Engineer: The target is a carboxypeptidase regulatory-like domain-containing protein from Bacteroidota.

Target sequence: MLRLNKSLKLVIVTVLILNGASCTKPAGPGGRATVKGKVYAYDFDNTQRYIVSKGYSSAENVYICYGNNSVVGNDVKTSTDGSFEFRYLNKGHYKVFVNSVDTAIKVKGNNTKIPVIKEFDITATSQTIDLGDITINK

Starting minibinder: SNEADIYAIRLTLQILQKQRQIRETKRKLKEVAAKYPPGAPESLKKQKKLRKELKKVRKEAAKLFKKLGKVMAN

Modelled complex:
């Protein structure tokens, strides 16, 4: 068994604290909370005027931002039923978004994307938040 | 002991280097996110690469913290 000098232990702890090793638990992973939802999609024709199909979208990319910013903290794909979840979250502020085609631009071949964003707060350590359906255009 | 002291110092220096890498990768993530419109596919692709790097460095740091914790407990 190796034993450290007690003065060295204090120095090491101090150095690590000064470099931000000791921290509060911000929004993001490390907690017990969960957010879930489903992605519902309207598939449009190439002119983006007519709906050709609709339903829950599988394998759809879903993104989560930790805190009030645009930096993506994690991503998942929806299951075959369109459902998604992000588990093990701390209390804090979050955004979840899915990219949608911007159907306000009615030009043949338009593939411009806009994010559909759900903002929410986790205020309890074991909270489960259900965002319901996030509706997108494809 | 001197051996334990040297080992703890080496682990601490390695942890500090990993923390610098984490801070730099987080800075790059913020820069990429700010450079592009929200949800832009190129931004998401670049951010995914940086998040993979960040995850790797955090795992390495966690291993070093575990080793240091064992030495500090003695």
């Amino acid at each position: 068994m190796l034993r450290l000098n007690k003065s060295l232990k204090l120095v090491i702890v101090t150095v690590l604290i000064l470099n931000g090793a000791s921290c509060t638990k911000p929004a993001g992973p490390g907690g017990r909370a969960t957010v879930k939802g489903k992605v519902y999609a309207y598939d449009f024709d190439n002119t983006q005027r007519y709906i050709v199909s609709k339903g829950y979208s599988s394998a759809e990319n879903v993104y989560i931002c930790y805190g009030n910013n645009s930096v993506v903290g994690n991503d998942v794909k929806t299951s075959t039923d369109g459902s998604f979840e992000f588990r093990y979250l701390n209390k804090g502020h979050y955004k979840v978004f899915v990219n949608s085609v911007d159907t306000a631009i009615k030009v043949k071949g338009n593939n411009t994307k806009i994010p559909v964003i759900k903002e929410f707060d986790i205020t309890a350590t074991s909270q489960t938040i259900d965002l319901g359906d996030i509706t997108i255009n494809k | 002991s001197n051996e334990a002291d040297i080992y703890a110092i080496r682990l601490t220096l390695q942890i500090l280097q990993k923390q610098r890498q984490i801070r730099e990768t987080k800075r790059k993530l913020k820069e990429v996110a700010a450079k592009y419109p929200p949800g832009a596919p190129e931004s998401l692709k670049k951010q995914k690469k940086l998040r993979k790097e960040l995850k790797k460095v955090r795992k390495e740091a966690a291993k070093l913290f575990k080793k240091l914790g064992k030495v500090m407990a003695n």

Analyst: Every structure and binding effect here is computed, not measured.

Engineer: The starting binder is our template until a trial beats it. In its first helix, D5 hydrogen-bonds to target N5's backbone and touches target L8, while Q19 grazes target N19 and A21. Its terminal N74 contacts target M1 and L2. Is binding preserved, improved or reduced following D5E, Q19M and N74Q?

Analyst: Preserved, in the prediction, so the template stays. E5 hydrogen-bonds to target N5 and M19 lies against target N19, G20 and A21, but Q74 loses the hydrogen bond to target L2. Gains and losses may cancel.

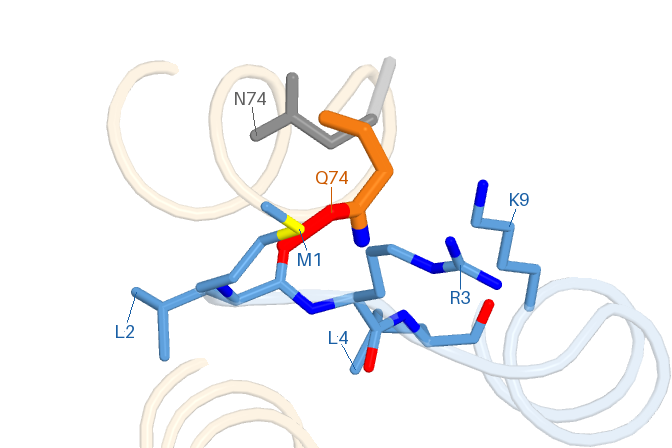
N74Q beside target M1, L2, R3, L4 and K9, with the old side chain gray, the new one orange and target residues blue. Throughout, dashed lines are the polar contacts of just the one model drawn; only those that persist from model to model count as bonds in the text.

Engineer: In the binder's second helix, K48 and R51 both form salt bridges with target D75. Do K48R and R51K, with N74W at the tail, leave binding unchanged?

Analyst: No, predicted binding goes down. W74 finds target V13, but both salt bridges vanish. Keeping the charge apparently isn't enough: side-chain reach and shape may matter too.

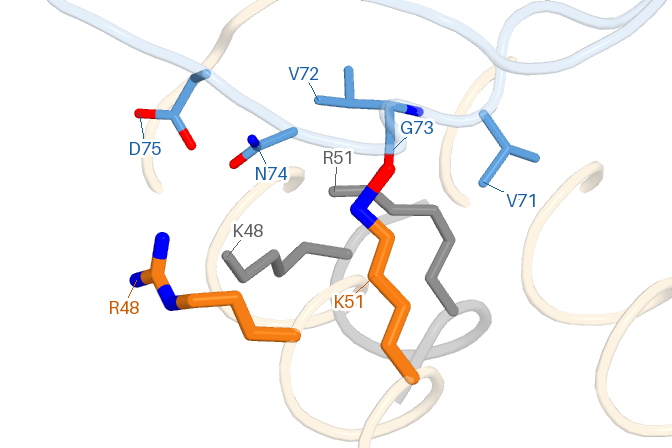
R51K and K48R beside target V71 through D75.

Engineer: Binder L29 touches target V71, R51 lies along target V72 to D75, and M72 meets target L4, K9 and I12. Rate L29A, R51A and M72F: helps, hurts or neutral?

Analyst: The set hurts predicted binding badly. A29 and F72 keep their partners, whereas A51 only grazes target G73. The lost arginine is the likeliest cause, though it isn't isolated.

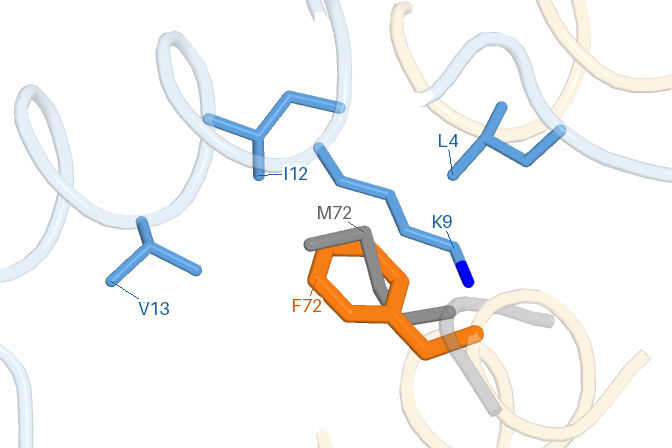
M72F near target L4, K9, I12 and V13, with the old binder laid onto the new pose.

Engineer: In the first helix, A4 rests on target L2 and R3, while R10 has no lasting contact. Is binding gained or reduced with A4L and R10E?

Analyst: Neither; it's predicted to be about the same, so neither swap is kept. The leucine also reaches target L4, but binder M72 loses that contact, perhaps offsetting the gain.

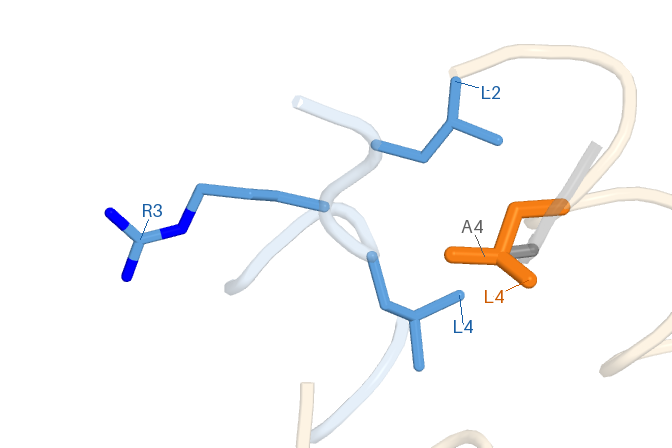
A4L beside target L2, R3 and L4.

Engineer: Binder S1 shares a backbone hydrogen bond with target R3, D5 bonds to target N5, and Y7 brushes target L2. If S1E, D5S and Y7V were the only differences from the template, would binding remain the same?

Analyst: Yes, about the same in the prediction. Both hydrogen bonds go and V7 makes no steady contact, suggesting these interactions contribute little.

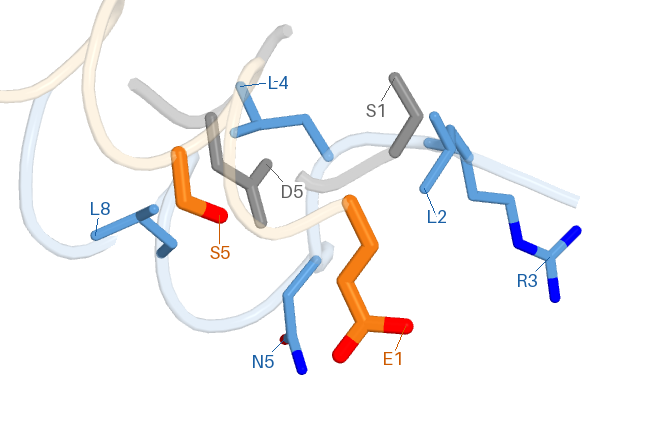
D5S and S1E near target L2 through N5 and L8.

Engineer: G39, in the binder's connecting loop, hydrogen-bonds through its backbone to target N99. Binder V71 touches target L4, and Y7 skims target L2. Should the Y7F, G39I and V71A variant be considered a downgrade?

Analyst: Yes, a large predicted downgrade. The binder can't be placed reliably, so contacts offer no explanation. Possibly the loop needs glycine's flexibility, but the other swaps could contribute.

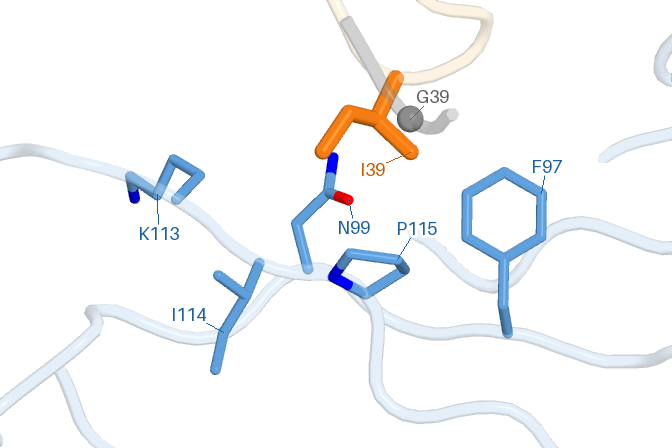
G39I near target F97, N99 and K113 through P115.

Engineer: Binder D5 meets target N5 and L8. In the second helix, F65 touches target A21 and V71 touches target L4. Is binding preserved, improved or reduced following D5V, F65L and V71I?

Analyst: Predicted binding is reduced. Binder V5 and I71 still pack as before, although the bond to target N5 goes, and L65 only grazes target L16. Since that bond seemed dispensable earlier, losing the aromatic ring is the likelier cause.

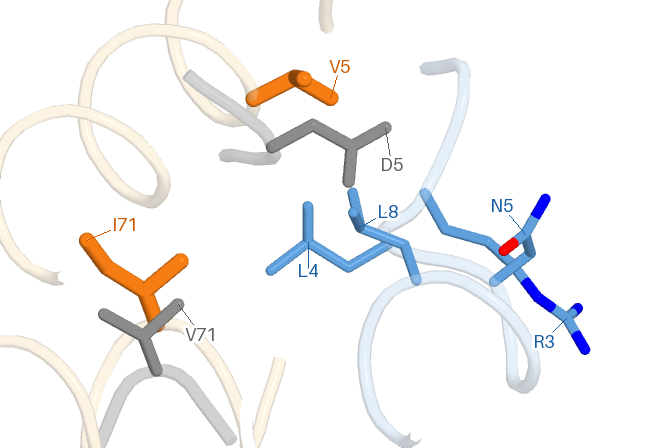
D5V and V71I beside target R3, L4, N5 and L8.

Engineer: L44, early in the binder's second helix, sits against target Y63 and F97. Does L44E, with Y7I near target L2 and G39A at the target N99 contact, leave binding unchanged?

Analyst: No, computed binding falls sharply, with no dependable placement. A charge against those aromatic rings is plausibly costly, and the loop again loses its glycine. The effects can't be separated.

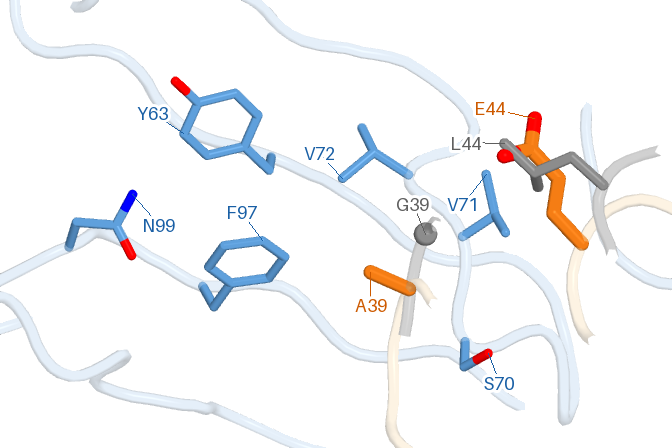
L44E and G39A near target Y63, S70 through V72, F97 and N99.

Engineer: First-helix A33 touches target V71, and second-helix L68 brushes target I12 and L16. How do A33G and L68I rate?

Analyst: They hurt predicted binding. G33 scarcely reaches target V71, and I68 grazes only target I12. Glycine removes a packing methyl group, and both swaps may make their helices less stable.

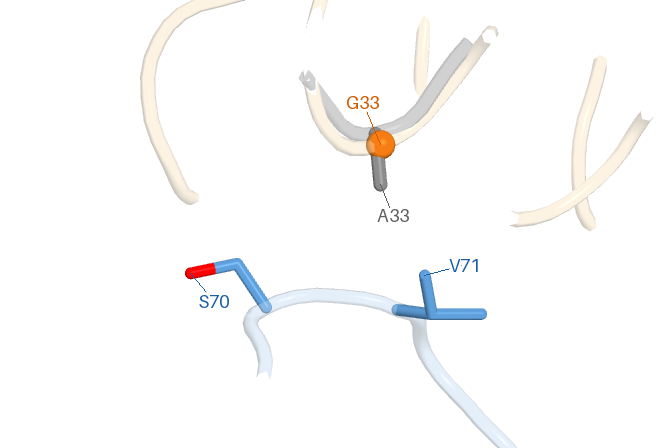
A33G beside target S70 and V71.

Engineer: Is binding gained or reduced with S1L and D5W, replacing the residues that hydrogen-bond to target R3 and N5?

Analyst: Neither, by the prediction, so the starting design remains the template. Binder L1 finds no steady partner, while W5 lies against target L4 and L8. These positions seem to tolerate very different side chains.

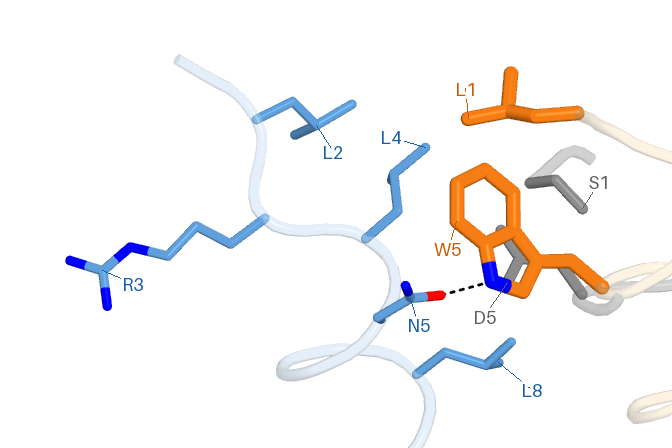
D5W and S1L near target L2 through N5 and L8.

Engineer: Binder D5 bonds to target N5, first-helix R23 grazes target N19, and K48 pairs with target D75. With only D5E, R23W and K48P changed, would binding stay the same?

Analyst: No, it's expected to decrease greatly, and no trustworthy arrangement emerges. Proline removes the charge and probably disrupts the second helix, though the tryptophan may contribute.

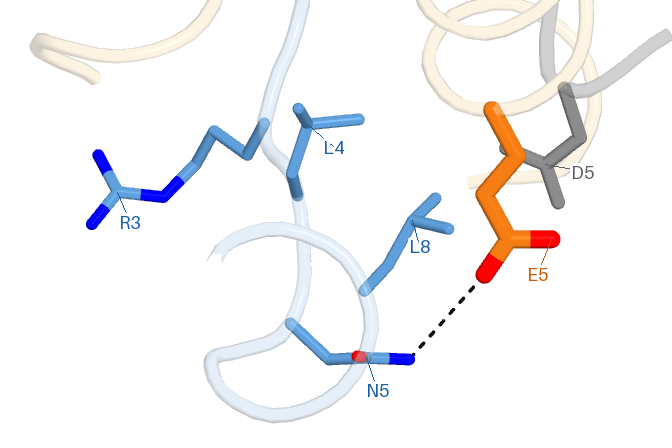
D5E beside target R3, L4, N5 and L8.

Engineer: First-helix K30 rests on target V71, and loop residue P38 just reaches target P115. Is the K30E and P38F variant a downgrade?

Analyst: No, a predicted upgrade, and it becomes the template. E30 still touches target V71, while F38 nestles against target C65, S70, F97, P115 and I117. Binder R23 also gains a hydrogen bond to target N19. The ring's cover of a largely hydrophobic patch probably explains the gain, although K30E may share in it.

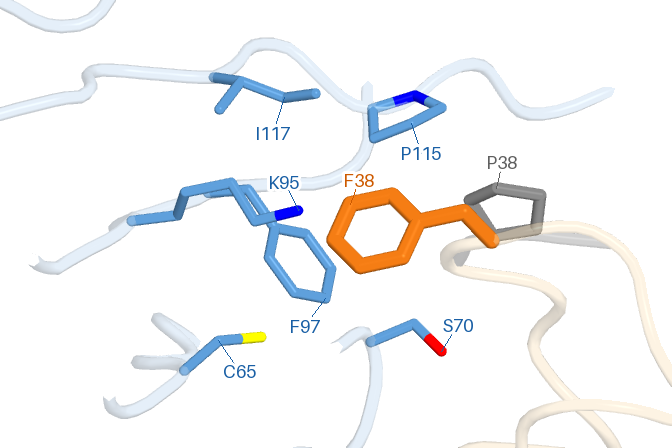
P38F among target C65, S70, K95, F97, P115 and I117.

Engineer: Second-helix Q47 touches target V72 and hydrogen-bonds to its backbone, while S1 bonds to target R3. Do S1I and Q47Y preserve, improve or reduce binding?

Analyst: They greatly reduce predicted binding. Y47 touches target V71 and V72 without the hydrogen bond, and binder L44, K48 and R51 each lose some packing. Position 1 has been tolerant, so the bulky tyrosine probably unsettles this patch.

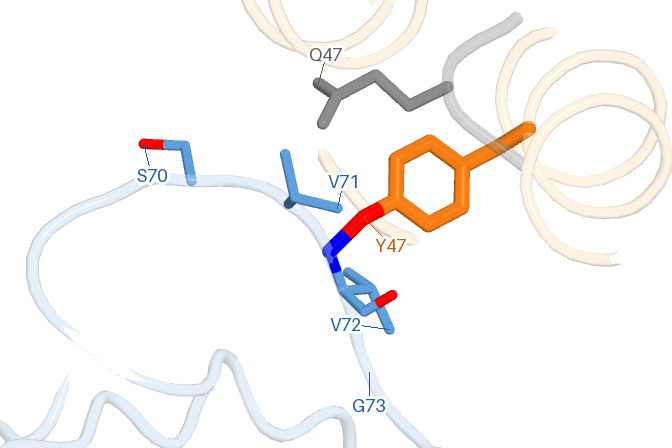
Q47Y beside target S70 through G73.

Engineer: Binder M72 sits against target L4, K9 and I12, while binder N74 now only skims target L2, R3 and K9. Do M72R and N74I leave binding unchanged?

Analyst: No, modelled binding drops steeply, leaving the binder's position uncertain. Arginine would bring positive charge beside hydrophobic residues and a lysine, a plausible but unisolated cause.

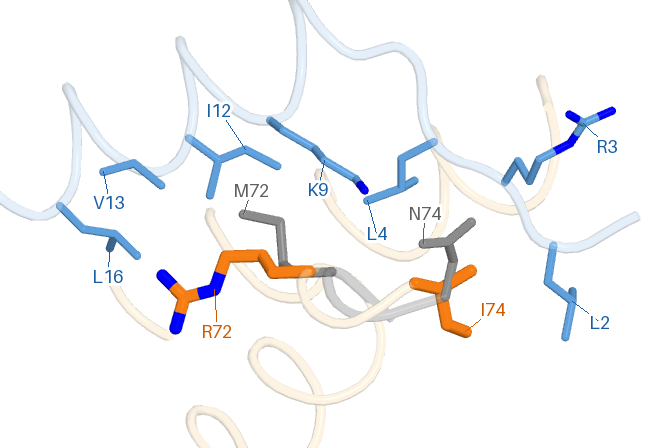
M72R and N74I near target L2, L4, K9 and I12, with the variant laid onto the earlier design's pose.

Engineer: Along the first helix, A4 touches target L2, T12 touches target L16, and R23 bonds to target N19. Rate A4L, T12I and R23A.

Analyst: They help predicted binding, and all three enter the template. Binder L4 contacts target L2 and L4, binder I12 brushes target L8, V11 and I12, and A23 has no steady partner. Binder Q19 now hydrogen-bonds to target N19, which F65 also touches. A4L brought no gain alongside R10E, so the benefit may come from a combined resettling along the target helix.

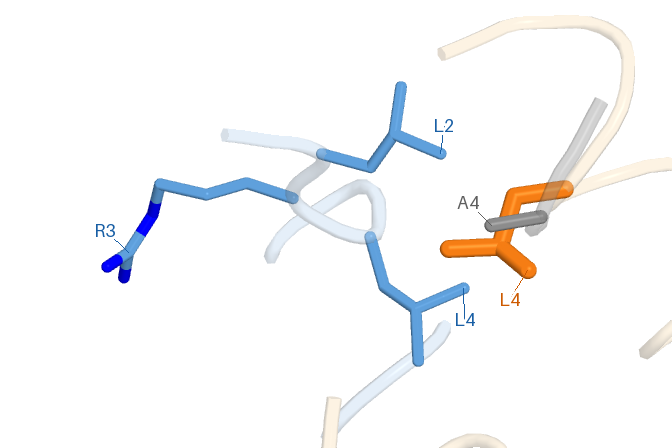
A4L beside target L2, R3 and L4.

Engineer: Binder L4 touches target L2 and L4, and F38 covers the patch around target C65 and F97. Is binding gained or reduced with L4I and F38L?

Analyst: Reduced, in the prediction. I4 keeps both partners, but L38 no longer reaches target C65, and binder Q19 and F65 lose their contacts with target N19. Leucine may fill the patch less fully, though isoleucine could also shift the first helix.

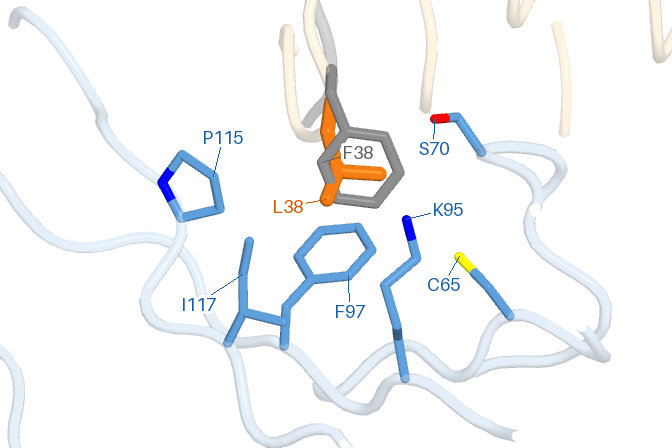
F38L among target C65, S70, K95, F97, P115 and I117.

Engineer: Which design is best overall?

Analyst: The one carrying A4L, T12I, R23A, K30E and P38F. It is predicted to bind far better than the start, with a confidently modelled interface.

Its sequence: SNELDIYAIRLILQILQKQRQIAETKRKLEEVAAKYPFGAPESLKKQKKLRKELKKVRKEAAKLFKKLGKVMAN

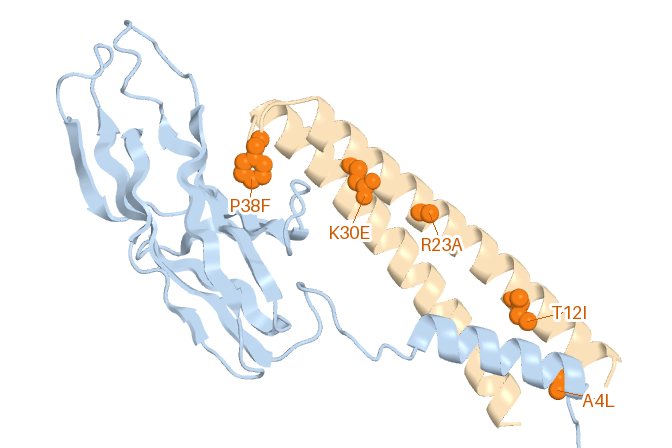
The final complex, with the target pale blue, the binder pale orange and side chains that differ from the start as orange spheres.

Engineer: What does this target want from a binder?

Analyst: The swaps came in groups, so individual preferences are inferences. Against the target's strands and nearby loop, the predictions favor aromatic F38, flexible G39, hydrophobic L44 and small A33. They also favor Q47 bonding to target V72's backbone, with K48 and R51 pairing with target D75.

Along the target's N-terminal stretch and helix, they favor nonpolar packing from binder F65, L68 and M72, plus the combination of binder L4, I12 and A23. Binder positions 1 and 5 appear permissive. The predictions argue against charge at 44 or 72, larger residues at 39, tyrosine at 47, glycine or proline within the helices, and even exchanging the lysine and arginine at 48 and 51.